Side-chain replacements in a nanobody against a Eubacteriales DUF4352 domain-containing protein

The target is a DUF4352 domain-containing protein from Eubacteriales: MLEKVGFELGEKKYVCISVRSTNGKPFDVTSAKYVLRNGEQEENLGTCEIMQKSDTETLLSALIQPMIKGGSYTLEFTYEIPPEILKHEVRIYVS

The starting nanobody, numbered sequentially along its chain, is: QVQLQESGGGLVQPGGSLRLSCAASGTNLGKHLVGWYRQAPGKERELVASIFSAGATEYAESVEGRFTISRDNVKNTLYLQMNSLKPEDTAMYYCRDFKTKSWGQGTQVTVSS

All structures and binding effects below are computed predictions, and experiments might show otherwise.

The first step, Ser50Leu in CDR2, scores far below the starting sequence. Ser50 only grazes target Met51, and with leucine the nanobody cannot be placed reliably. There may be too little room for a large branched side chain.

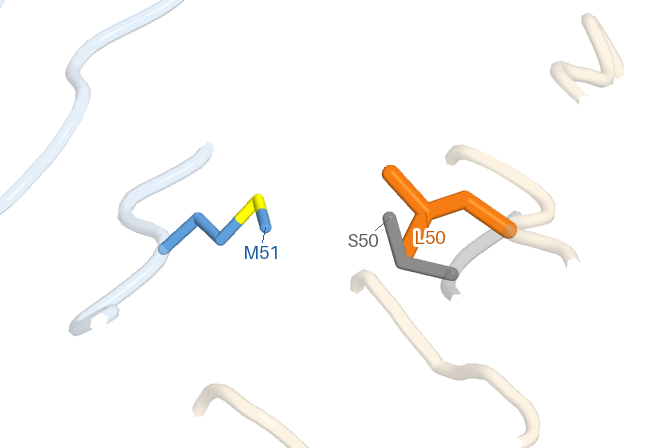
Ser50Leu beside target Met51, with the old side chain gray, the new one orange and the target blue. Throughout, dashed lines are the polar contacts of just the one model drawn; the discussion ignores those that don't recur across predictions.

Ala54Tyr, also made from the starting sequence, is expected to hurt greatly. Ala54 rests against target Tyr14 and hydrogen-bonds to it through the backbone. The variant has no dependable pose, perhaps because an added ring prevents this close approach.

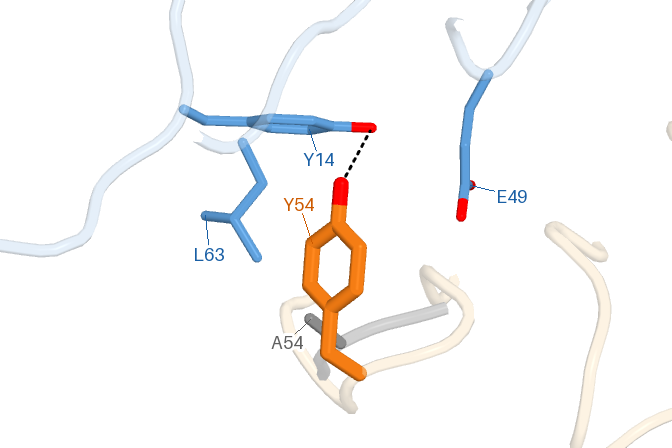
Ala54Tyr with target Tyr14, Glu49 and Leu63.

With Phe52Tyr/Ser53Arg, the modelled interaction gets much weaker. In the parent sequence, Phe52 lies against target Tyr14, Glu49, Met51 and Ser61, while Ser53 hydrogen-bonds to target Glu49. The variant's placement is uncertain. Arginine could be too long to reproduce serine's bonding despite its complementary charge, but the two effects are not separated.

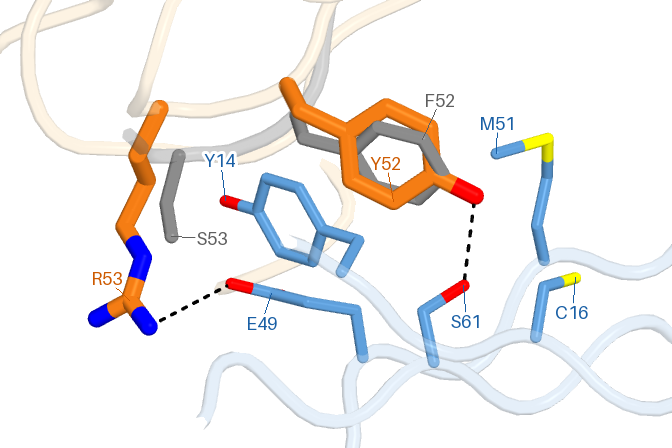
Phe52Tyr/Ser53Arg with target Tyr14, Glu49, Met51 and Ser61.

Leu33Asp/Phe98Leu is far less likely to bind, by the model. Leu33 in CDR1 and Phe98 in CDR3 both contact target Met51, and no reliable complex emerges without them. Leu33 also touches target Glu49, which would plausibly repel an aspartate.

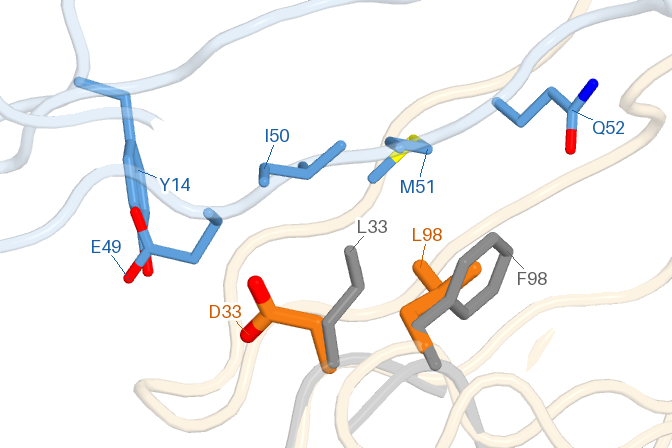
Leu33Asp/Phe98Leu with target Glu49, Ile50, Met51 and Gln52.

Ala56Val/Phe98Leu scores far below the parent sequence. Ala56 in CDR2 originally meets target Tyr14, and Phe98 meets target Met51. Both replacements stay hydrophobic, suggesting a problem of shape, though the pose is too uncertain to locate it.

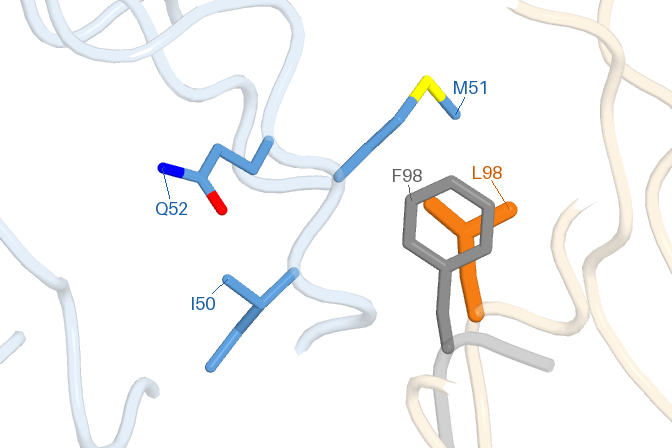
Phe98Leu with target Ile50, Met51 and Gln52.

Phe52Glu makes the modelled interaction much weaker, and its geometry becomes uncertain. A likely cause is that it removes the ring lying against target Tyr14 and Met51 while bringing negative charge toward target Glu49.

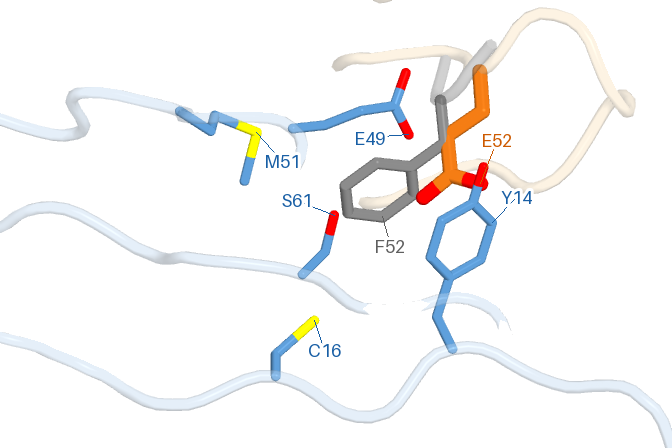
Phe52Glu laid onto the parent pose, with target Tyr14, Glu49, Met51 and Ser61.

Ser53Asn/Glu58Tyr is expected to hurt, so the starting sequence remains the parent. Ser53 hydrogen-bonds to target Glu49, whereas Glu58, further along CDR2, only brushes target Met51 and Leu59. Without a trustworthy pose for the variant, the contacts cannot say which replacement matters.

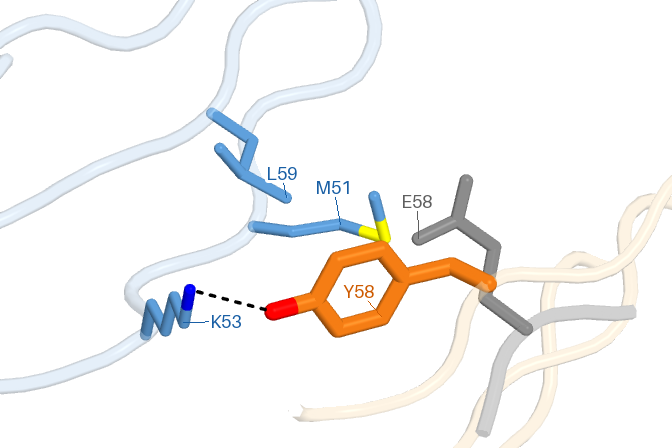
Glu58Tyr with target Met51, Lys53 and Leu59.

Phe52Tyr/Ala56Pro scores above the parent sequence and takes its place. Tyr52 keeps the contacts with target Tyr14 and Ser61 and adds a hydrogen bond to the latter, although packing against target Glu49 and Met51 drops away. Pro56 touches target Tyr14 as alanine did, and binder Ser53 gains a hydrogen bond to that tyrosine. The new hydroxyl and a proline-stiffened loop could each contribute. Since tyrosine is accommodated here, suspicion for the earlier Phe52Tyr/Ser53Arg result leans toward arginine.

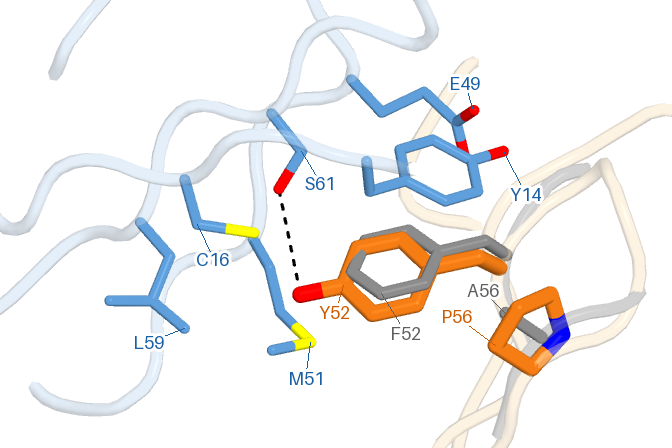
Phe52Tyr/Ala56Pro with target Tyr14, Glu49, Met51 and Ser61.

Adding Ser50Ala/Glu58His makes the modelled interaction much stronger, and both replacements are carried forward. Serine and glutamate scarcely reached target Met51, but alanine and histidine both settle against it. Binder Tyr52 also regains its contact with that methionine, and framework Leu47 forms a backbone-to-backbone hydrogen bond with target Lys53. Removing a hydroxyl and a negative charge probably gives the hydrophobic methionine more suitable surroundings, though neither replacement is tested alone.

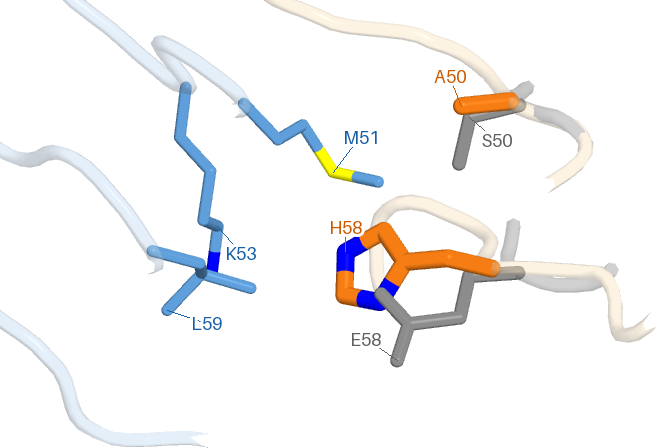
Ser50Ala/Glu58His with target Met51, Lys53 and Leu59.

Tyr52Lys is less likely to bind than this new parent sequence, by the model. Tyr52 spans target Tyr14, Glu49, Met51 and Ser61, whereas lysine retains only the Tyr14 contact. Binder Ala50 also loses target Met51, and binder Ser53 loses its bond to target Tyr14. A flexible positive side chain apparently cannot substitute for the ring, even with an acidic residue nearby.

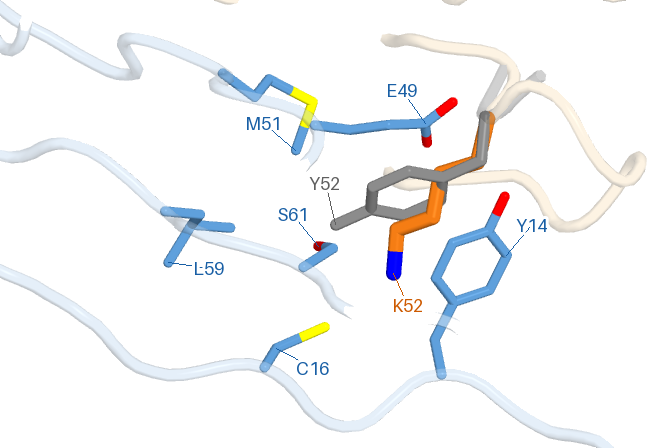
Tyr52Lys with target Tyr14, Glu49, Met51 and Ser61.

The next step, Tyr52Trp/Pro56Leu, is expected to hurt severely. Both original residues lean on target Tyr14, and enlarging them leaves no convincing pose. Crowding is a plausible cause, and tryptophan also lacks the hydroxyl available to bond with target Ser61.

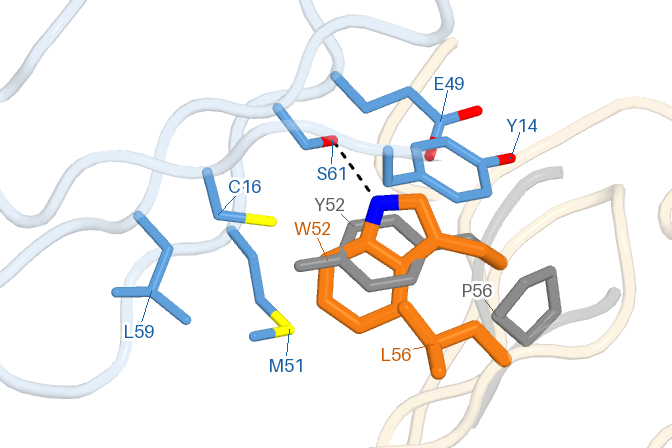
Tyr52Trp/Pro56Leu with target Tyr14, Cys16, Met51 and Ser61.

Phe98Trp alone scores far below the parent sequence. Tryptophan still contacts target Met51, while binder Leu33 loses its contact with target Glu49. The larger ring may displace its neighbours, but this small change in contacts does not fully explain the drop.

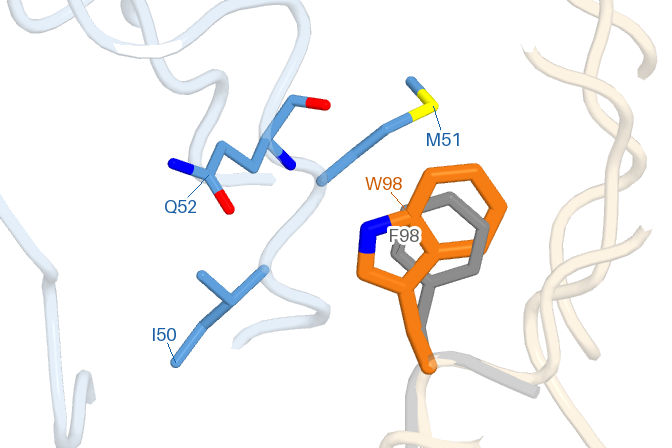
Phe98Trp with target Ile50, Met51 and Gln52.

Ser53Thr leaves the modelled interaction about the same and is not retained. Threonine preserves the hydrogen bonds to target Glu49, consistent with its having a hydroxyl like serine. The bond to target Tyr14 and the contact between binder Leu33 and target Glu49 disappear at little apparent cost.

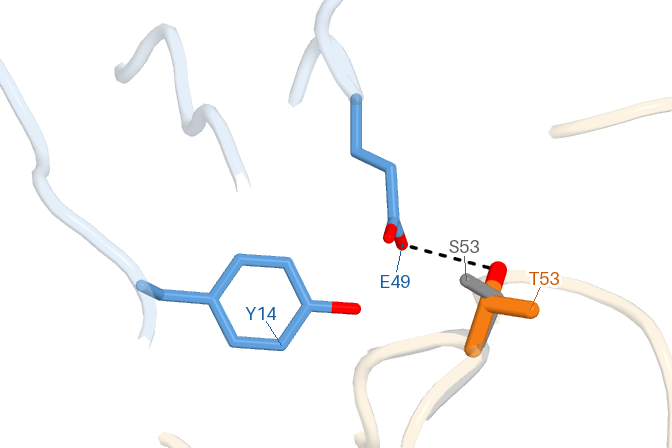
Ser53Thr with target Tyr14 and Glu49.

With Tyr52Leu, the modelled interaction gets weaker. Leucine touches only target Tyr14, giving up the ring's wider packing and the hydrogen bond to target Ser61. Nearby contacts shift, including a new one between binder His58 and target Leu59, without making up the difference. Hydrophobicity alone seems insufficient at position 52.

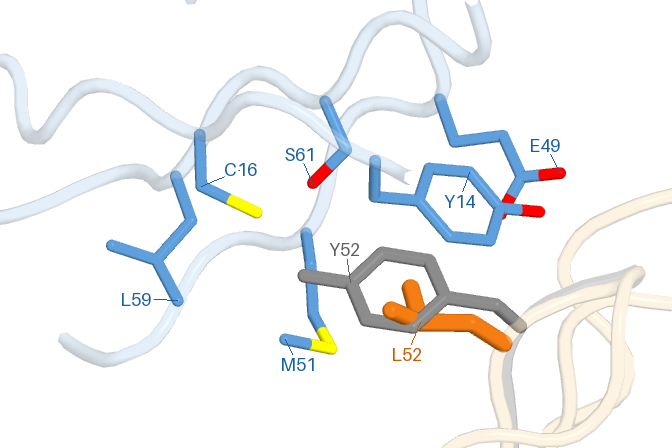
Tyr52Leu with target Tyr14, Met51, Leu59 and Ser61.

By the model, Pro56Leu/Phe98Trp is much less likely to bind. The new side chains still reach target Tyr14 and Met51, respectively, but binder Ala50 and Tyr52 both lose contact with that methionine. Phe98Trp is already costly alone, so leucine's share is unclear.

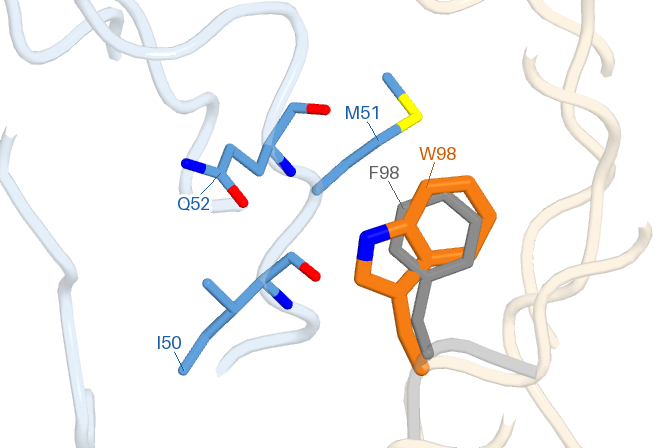
Phe98Trp with target Ile50, Met51 and Gln52.

Pro56Trp/His58Ile scores far below the parent sequence. Trp56 keeps the contact with target Tyr14 and extends to target Cys16, and Ile58 still meets target Met51. However, framework Leu47 loses its backbone bond to target Lys53, and framework Glu44 moves away from the like-charged target Asp55. The added bulk may shift the nanobody, at a cost that extra contact and reduced repulsion do not repay.

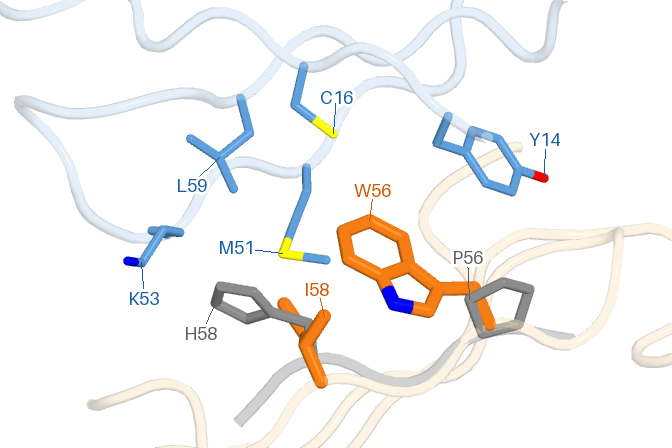
Pro56Trp/His58Ile with target Tyr14, Cys16, Met51 and Lys53.

Phe98Ile is expected to help and joins the parent sequence. Where phenylalanine pressed against target Met51, isoleucine only skims it and target Ile50. The gains appear elsewhere in CDR3: Arg96 hydrogen-bonds to target Gln52, and Lys101 forms a salt bridge with target Asp28. The compact, beta-branched residue may let the loop settle where these polar contacts can form. Smaller size may not be enough, since both earlier pairs containing Phe98Leu score far below their parent.

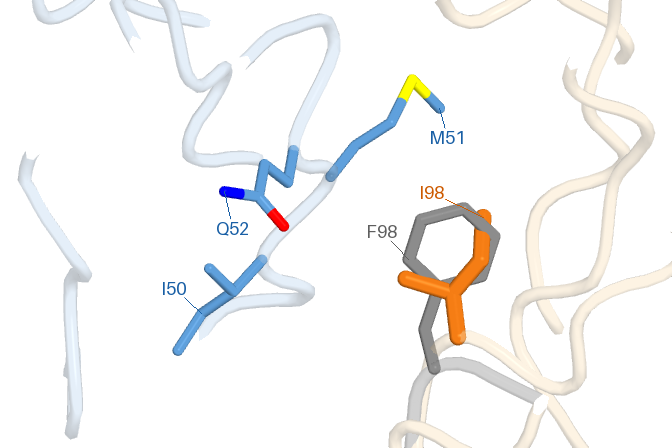
Phe98Ile with target Ile50, Met51 and Gln52.

Leu33Arg/Tyr52Arg makes the modelled interaction much weaker and is not kept. Both original residues lie against target Glu49 and Met51, and the variant has no well-defined placement. Any attraction to the glutamate is presumably outweighed by putting long, charged side chains beside the methionine.

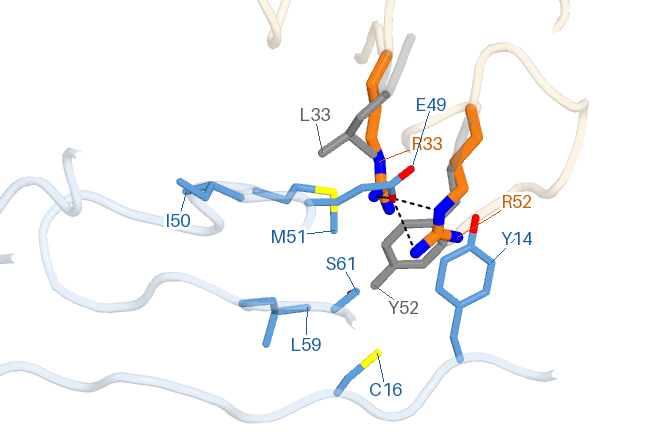
Leu33Arg/Tyr52Arg with target Tyr14, Glu49, Met51 and Ser61.

The best design overall carries Ser50Ala/Phe52Tyr/Ala56Pro/Glu58His/Phe98Ile, scores far above the start and has a confidently predicted interface. Its sequence is: QVQLQESGGGLVQPGGSLRLSCAASGTNLGKHLVGWYRQAPGKERELVAAIYSAGPTHYAESVEGRFTISRDNVKNTLYLQMNSLKPEDTAMYYCRDIKTKSWGQGTQVTVSS

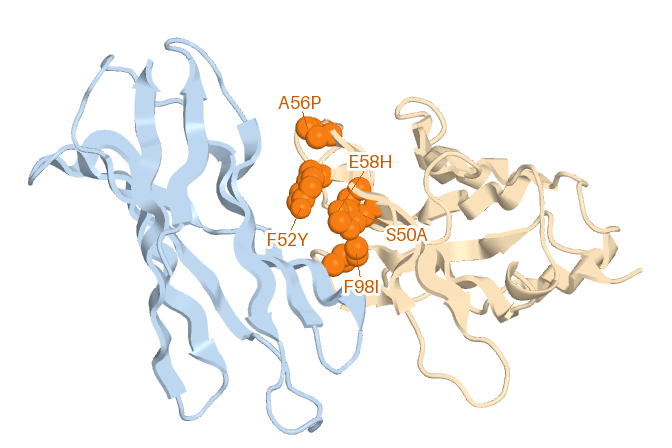
The final complex, with the target pale blue, the binder pale orange and side chains that differ from the start as orange spheres.

The predictions favor a binder that fits closely around Met51 and Tyr14 on the target's strands. Binder Leu33, Leu47, Ala50, Tyr52 and His58 surround the methionine, while compact Ala54 and Pro56 sit against the target tyrosine. Position 52 does best with an aromatic ring, which in the best design also bonds to target Ser61, and position 53 suits a small hydroxyl residue facing target Glu49. Framework Tyr37 and Leu47 bond to the target backbone at Gln52 and Lys53. Isoleucine is favored at 98, with binder Arg96 and Lys101 supplying CDR3's polar contacts.

The predictions disfavor bulk at binder positions 50 and 54, charged or aliphatic residues at 52, and tryptophan at 98. Charge at 33, arginine or asparagine at 53, and larger residues at 56 also look best avoided, although that evidence comes only from paired replacements.